# Substitutions in a minibinder against TsaE

The starting design is a helical minibinder of 89 residues that lays two helices against TsaE, a tRNA threonylcarbamoyladenosine biosynthesis protein from Clostridia. Every structure and effect described here comes from computer prediction rather than measurement.

Target sequence: MEIIFETQSVEQTEKLGASLGKLLFEGDFLALTGDLGAGKTAFTRGIARGLGMDELITSPTFTIINEYHDPVALAHMDAYRLKSLEELENIGFDDYLQGFIVVMEWADKVKEMLPTDVLWIDFTVLEDGRRRIRFTSDSPHYDKMIGELSK

Starting binder sequence: QPYRFLPKELTPEELEEREIYEHLFRELEEAARELEEYKRDGNEKYAREPRREIEIIIRAIEENLEEMRRLFSPEDIEYILETMERLRQ

Structure prediction before any mutation:
């Protein structure tokens, strides 16, 4: 299933993220891809708001994984600087696949390590400055979720 | 417009390290653009988050500044520091 949204502002991108966040449960995996500066950070802040989090979401570029625990367990990950799958294994990636909602930026770099079923979210900057946000799933679970998002 | 970093002769490992800091600076630029968009639109309540992202990124750059001086030209470092000072206001 594929659903595409276009946003005209940072606020619209954050609101879309918040709508998705309200639908997430532990064990959900969001794989973010696409252009730098295309709204992945704003979208992730939106997700946190939709989950009801008061903590600030910050870049995990150096830490690779940032954990947030209140009111739900969220793992915000960035695969940009990973050099190998062994690096990801050594930091305990598999432990986050149960009990956490995972948001991973640059997830295409480690595609073979991801769960079989993930929600792919691609971000593109359009020529007029709008953002295109493309949701892709091959899972009945995520198909239902993004179907609810489009209502 | 994104700032263009000057080329420098670096080992492959040093280039990988440099790319992480370039990425971090791009995140700073993005947060700055988001802050300006919210301020221009009168959405000050949403401006709080990009403002804090800016603060956190600036601290990360400051904590790694000695390594960054090895990886970037003096001109690039000066631009980064001037950008950080402007955004602190």
């Amino acid at each position: 299933m594929e659903i595409i949204f276009e946003t005209q502002s940072v606020e619209q991108t954050e609101k879309l993220g918040a709508s998705l966040g309200k639908l997430l449960f532990e064990g959900d995996f969001l794989a973010l891809t696409g252009d730098l500066g295309a709204g992945k950070t704003a979208f992730t802040r939106g997700i946190a708001r939709g989950l009801g989090m008061d903590e600030l979401i910050t870049s995990p570029t150096f830490t690779i994984i940032n954990e947030y625990h209140d009111p739900v367990a969220l793992a915000h990950m960035d695969a940009y600087r990973l050099k190998s799958l062994e690096e990801l294994e050594n930091i305990g990636f598999d432990d986050y696949l149960q009990g956490f909602i995972v948001v991973m930026e640059w997830a295409d770099k480690v595609k073979e390590m991801l769960p079989t079923d993930v929600l792919w979210i691609d971000f593109t900057v359009l020529e007029d400055g709008r953002r295109r946000i493309r949701f892709t799933s091959d899972s009945p679970h995520y198909d239902k979720m993004i179907g609810e998002l489009s209502k | 417009q994104p700032y263009r970093f000057l080329p420098k002769e670096l080992t492959p490992e040093e280039l990988e390290e440099r790319e992480i800091y370039e990425h971090l600076f791009r995140e700073l630029e993005e947060a700055a653009r988001e802050l300006e968009e919210y301020k221009r639109d009168g959405n000050e309540k949403y401006a709080r988050e990009p403002r804090r992202e800016i603060e956190i990124i600036i601290r990360a750059i400051e904590e790694n500044l000695e390594e960054m001086r090895r990886l970037f030209s003096p001109e690039d470092i000066e631009y980064i520091l001037e950008t950080m000072e402007r955004l602190r206001q």

Helix 1 supplies most of the interface. At one end, binder I20, Y21 and L24 gather around target F62, while binder H23 lies among target L36, T61, Y80 and W106. Midway, binder E27 hydrogen-bonds to target S59 and T61, and farther along, binder E34, E37 and Y38 surround target V10. Helix 2 runs past target R45, R49, L56 and T58.

All substitutions are in the binder. Each variant is built on and compared with the reference, meaning the best design so far.

1. E37W replaces a helix 1 glutamate that rests against target S9 and V10 and hydrogen-bonds to the V10 backbone. The variant ranks lower than the starting design, which remains the reference. It cannot be placed reliably on the target, so its contacts are unknown, but tryptophan probably gives up the backbone bond and adds awkward bulk.

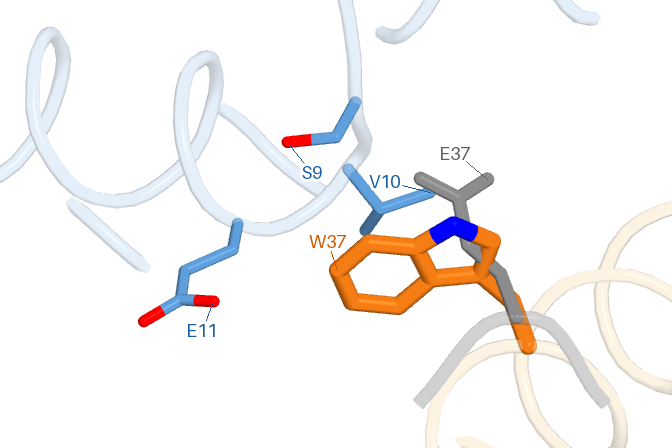
E37W beside target S9, V10 and E11, with the old side chain in gray, the new one in orange and target residues in blue. The close-ups each come from a single predicted structure, whose polar contacts are dashed; some don't hold up in repeat predictions, and the text doesn't count them.

2. Y38E+N43Y changes a helix 1 tyrosine that contacts target V10, E11 and E14, hydrogen-bonding to E14, and a loop asparagine that grazes target E11. The pair is predicted to be harmful and is dropped. No dependable binding geometry emerges. A glutamate facing two target glutamates could be repelled, although the effects of the two substitutions cannot be separated.

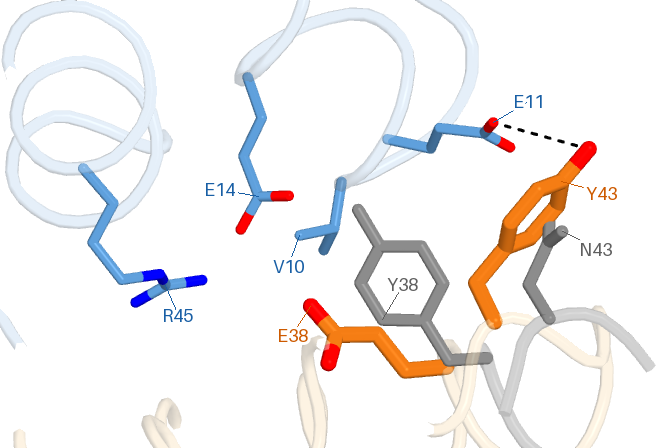
Y38E+N43Y with target V10, E11, E14 and R45.

3. Y21W enlarges a helix 1 aromatic that lies against target F62. The substitution is predicted to be harmless but brings no advantage, so the reference keeps its tyrosine. Tryptophan meets the same phenylalanine, suggesting that either ring serves. Elsewhere, binder L24 gains contact with target T61 and binder E49 hydrogen-bonds to the backbone of target I57, without evident benefit.

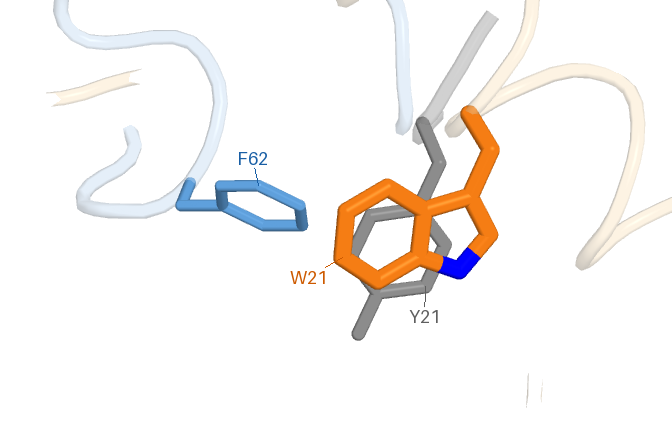
Y21W next to target F62.

4. Y38V alone removes the ring that covers target V10, E11 and E14, along with its hydrogen bond to E14. The variant underperforms in silico and is set aside. Its position on the target is uncertain. Since valine adds no charge, the loss of tyrosine's reach and hydroxyl is a likely cause, and may also have mattered in variant 2.

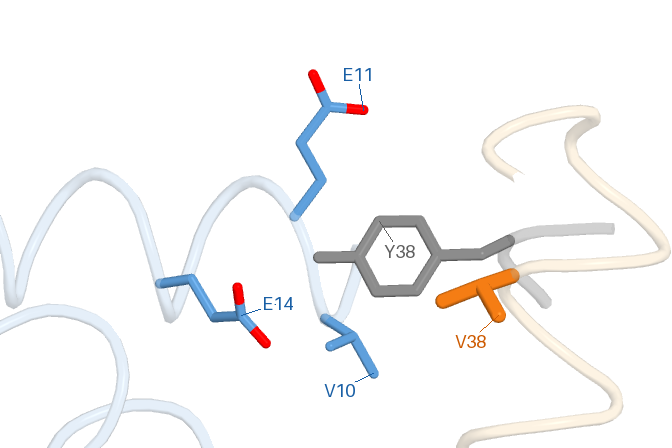
Y38V with target V10, E11 and E14.

5. H23Y replaces the helix 1 histidine nestled among target L36, T61, Y80 and W106. Predicted affinity rises, and this variant becomes the reference. Tyrosine keeps those neighbors, reaches target D78, and hydrogen-bonds to both D78 and W106. The longer side chain seems to suit a pocket that offers nonpolar surfaces for a ring and polar partners for a hydroxyl at its tip.

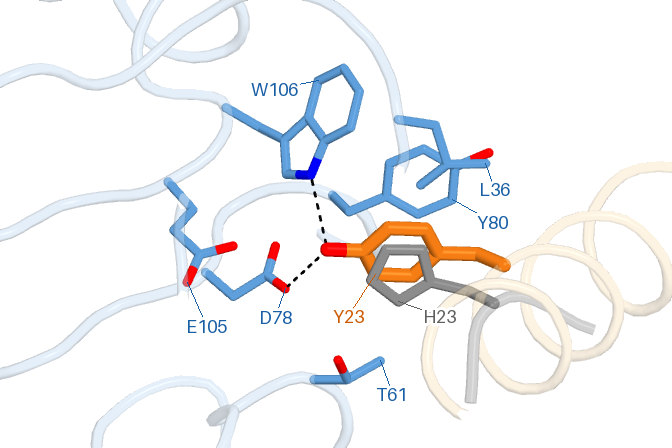
H23Y among target L36, T61, D78, Y80, E105 and W106.

6. K45E+I56T alters two helix 2 residues: a lysine with no persistent target contact and an isoleucine that leans on target T58. The variant outperforms the reference in silico, and both substitutions are carried forward with H23Y. The contacts do not explain why. Binder E45 has no steady partner either, binder T56 only brushes target T58, and binder E30 loses a hydrogen bond to the backbone of target G39.

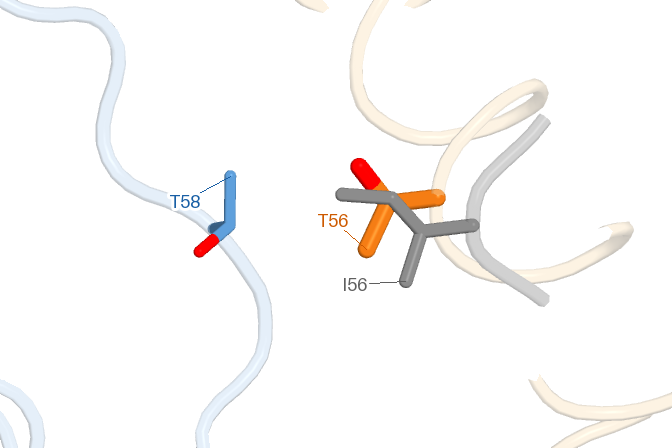
I56T beside target T58.

7. Y23A cuts back to a methyl group the tyrosine that fills the pocket and hydrogen-bonds to target D78 and W106. Predicted affinity falls sharply, so the tyrosine stays. Alanine touches only target Y80. Both hydrogen bonds and the rest of the packing are gone, presumably leaving the pocket largely empty.

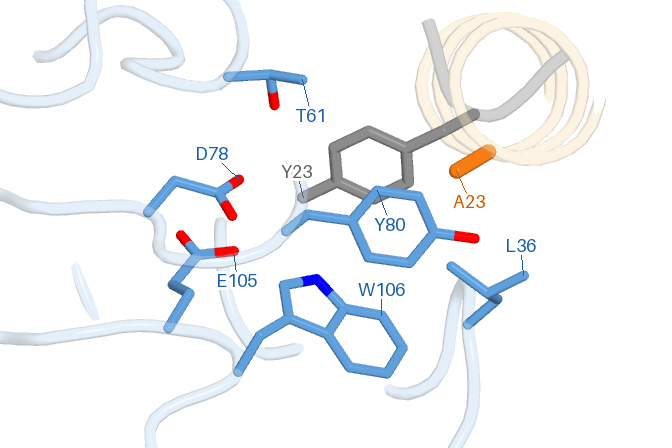
Y23A among target L36, T61, D78, Y80, E105 and W106.

8. E37Y+Y38H changes adjacent residues, the glutamate bonded to the backbone of target V10 and the tyrosine lying over target V10, E11 and E14. This variant ranks far lower and is discarded. Binder Y37 contacts target S9, V10 and E11 and hydrogen-bonds to S9, while binder H38 keeps the bond to target E14 but loses the packing. The new contacts apparently cannot replace the backbone bond, the ring packing, or both.

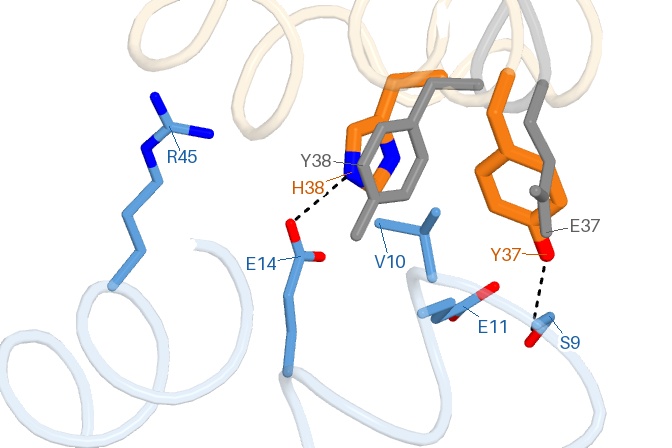
E37Y+Y38H with target S9, V10, E11, E14 and R45.

9. R48Y replaces a helix 2 arginine that makes only glancing contact with target L56. The change is expected to hurt, and arginine is retained. Tyrosine actually packs more fully against that leucine, so the contacts leave this result unexplained.

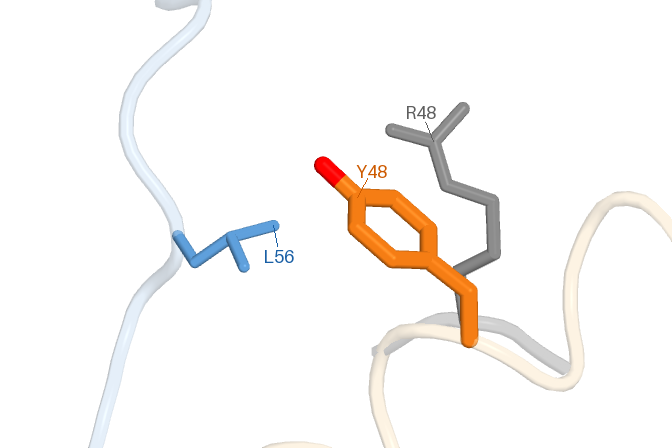
R48Y next to target L56.

10. Y23W puts a larger aromatic in place of the tyrosine bonded to target D78 and W106. It is predicted to be very harmful and is not adopted. The model finds no trustworthy placement for the binder. An indole is wider and lacks the terminal hydroxyl, so the pocket probably selects for shape and hydrogen bonding as well as aromatic character.

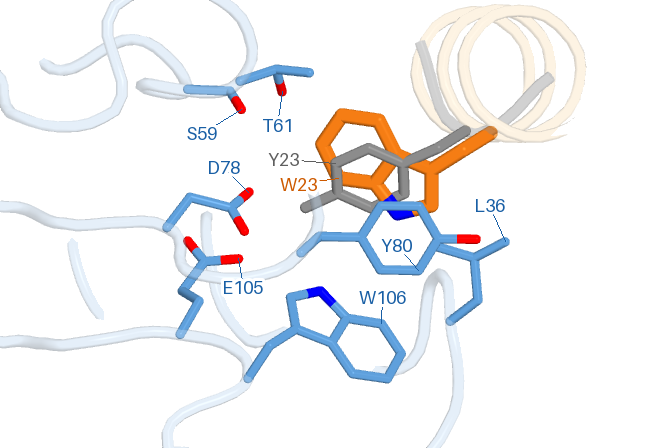
Y23W with target L36, S59, T61, D78, Y80, E105 and W106.

11. R33Q+P50W replaces a helix 1 arginine near the like charge of target R131 and a helix 2 proline that skims target R45. The variant underperforms badly in silico, and neither substitution is kept. The complex is too uncertain to read contacts from. Tryptophan may crowd the interface, or losing proline may reshape helix 2, but a cost from R33Q cannot be excluded.

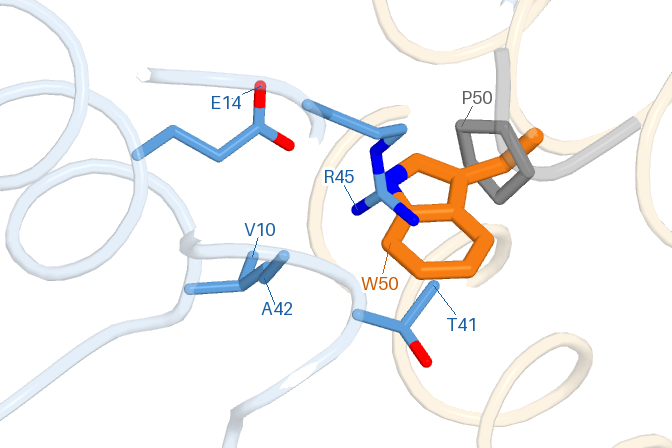
P50W, with the variant laid onto the earlier design's pose, near target V10, E14, T41, A42 and R45.

12. E34I replaces a helix 1 glutamate that touches target V10 and forms a salt bridge with target R45. Predicted affinity falls, leaving the reference unchanged. Isoleucine preserves the valine contact but offers the arginine no polar partner, which is the likely cost.

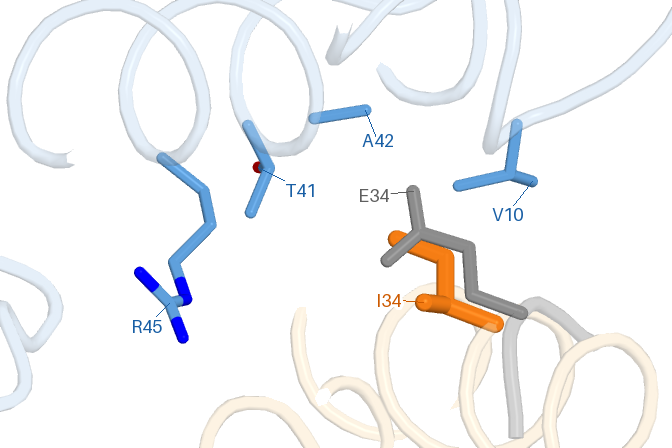
E34I with target V10, T41, A42 and R45.

13. Y23H restores the original histidine where tyrosine reaches target D78 and W106. The reversion ranks lower and is not kept. Histidine here contacts just target Y80 and W106 and makes neither hydrogen bond. This agrees with variant 5: a smaller ring seems to satisfy only part of the pocket.

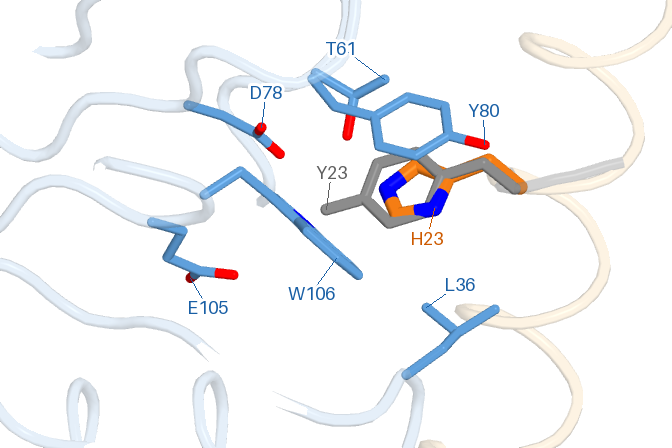
Y23H among target L36, T61, D78, Y80, E105 and W106.

14. Y23D+R26K exchanges the same pocket tyrosine and a helix 1 arginine that rests on target L36. Together they are expected to hurt severely, so the reference stands. No convincing bound arrangement is found. Aspartate removes the ring and would bring negative charge toward target D78 and E105, a plausible cause, though the lysine's share is unknown.

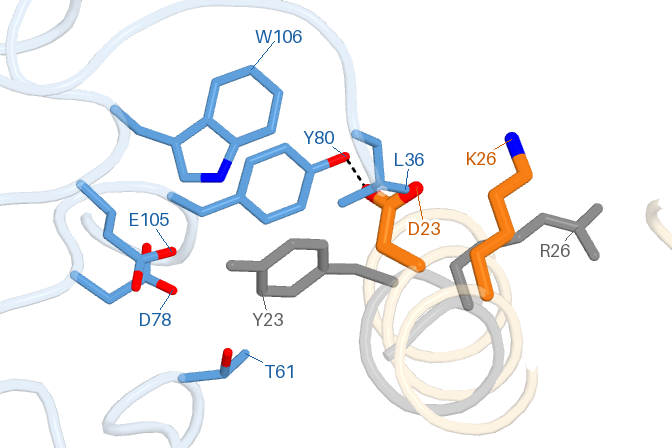
Y23D+R26K with target L36, T61, D78, Y80, E105 and W106.

15. E34H+A60E changes the glutamate paired with target R45 and a helix 2 alanine at the fringe of target F62. Predicted affinity is essentially unchanged, and the pair is not carried forward. Binder H34 still touches target V10 and hydrogen-bonds to R45. Binder E60 settles against target F62, and binder R52 gains contact with target T58. A hydrogen bond may stand in for the salt bridge, or the added packing may offset a loss.

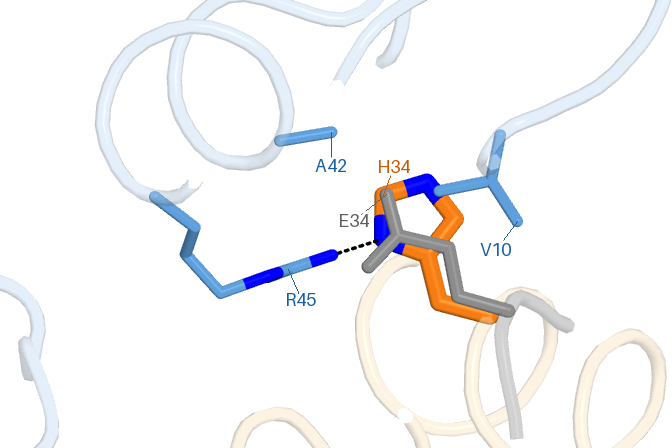
E34H beside target V10, A42 and R45.

16. E30H+E34Q removes two helix 1 carboxylates, one lying against target G37 and the other bridging to target R45. The variant ranks far below the reference and is dropped. Its docking is unresolved. Glutamine could in principle hydrogen-bond to the arginine, so the trouble may lie in fitting histidine against the target's glycine-rich loop, or in the combined loss of charge.

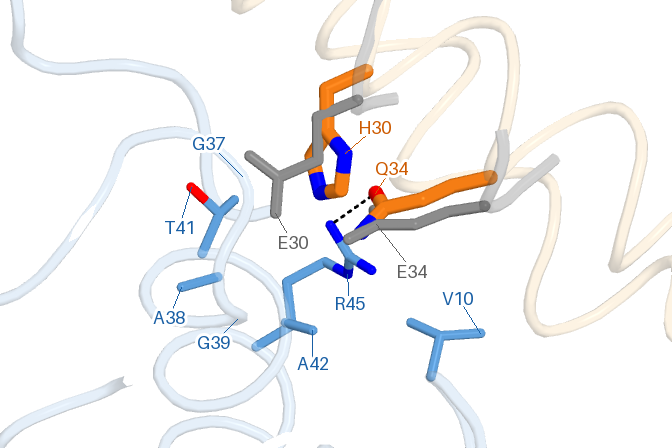
E30H+E34Q with target V10, G37, A38, G39, T41, A42 and R45.

17. E19W+E34L puts hydrophobic side chains in place of a helix 1 glutamate that lightly touches target Y80 and the glutamate paired with target R45. Predicted affinity drops steeply, and both glutamates stay. There is no reliable complex to inspect. Leucine, like isoleucine, cannot hydrogen-bond to the arginine, and the bulky tryptophan may impose its own penalty.

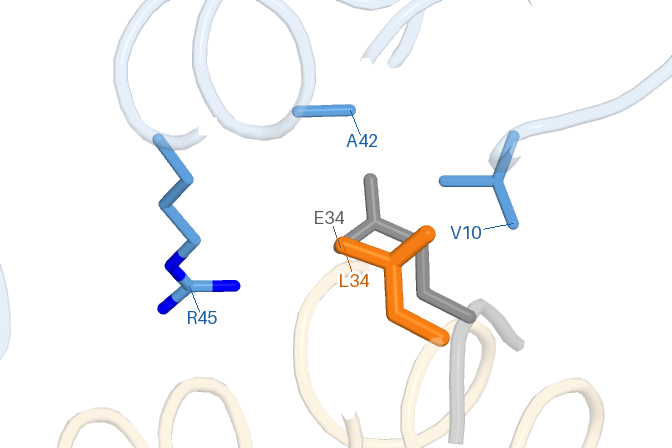
E34L beside target V10, A42 and R45.

18. E49G+R52K alters two helix 2 residues that both contact target L56. The glutamate also lies against target R45 and forms salt bridges with target R45 and R49, while sitting near the like charge of target E14. The variant outperforms the reference by a wide margin in silico and replaces it. Binder G49 makes little contact, binder K52 spans target L56 and T58, and binder E45, introduced earlier, now pairs with target R49. Binder L24 gains contact with target T61, and binder Y38 trades packing against target E14 for a hydrogen bond to the backbone of target V10. Relief of repulsion or crowding may let the helices settle differently, but neither substitution can be credited alone.

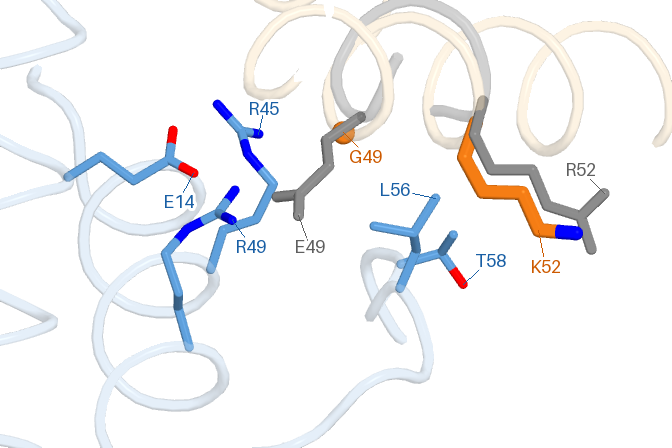
E49G+R52K with target E14, R45, R49, L56 and T58.

The best design overall is variant 18, which carries H23Y+K45E+E49G+R52K+I56T. It ranks far higher than the starting design, and its interface is predicted with confidence.

Final binder sequence: QPYRFLPKELTPEELEEREIYEYLFRELEEAARELEEYKRDGNEEYARGPRKEIETIIRAIEENLEEMRRLFSPEDIEYILETMERLRQ

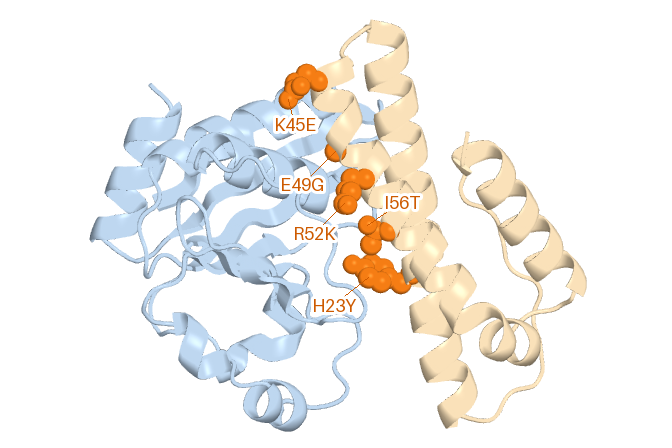
The whole final complex, with the target in pale blue, the binder in pale orange and side chains that differ from the start as orange spheres.

The predictions favor a binder anchored at two places along helix 1. One is position 23, where tyrosine packs among target L36, T61, Y80 and W106 and hydrogen-bonds to D78 and W106. Histidine ranks lower there, and alanine and tryptophan far lower. The other is the cluster around target V10: glutamate at binder position 37 for the backbone bond, tyrosine at 38 for packing and a bond to target E14, and a polar partner for target R45 at 34. Glutamate fills that role and histidine may do so, whereas aliphatic side chains are disfavored. Binder I20 and L24 cover target F62 throughout, with either tyrosine or tryptophan acceptable at 21.

On helix 2, the predictions favor glutamate at 45 with threonine at 56, and glycine at 49 with lysine at 52, each tested only as a pair. That arrangement keeps an acidic partner for target R49 while removing a carboxylate near target E14. Adding aromatic bulk at binder positions 37 or 48 is best avoided, and the same may hold at 19 and 50, where tryptophan was tried only alongside another substitution.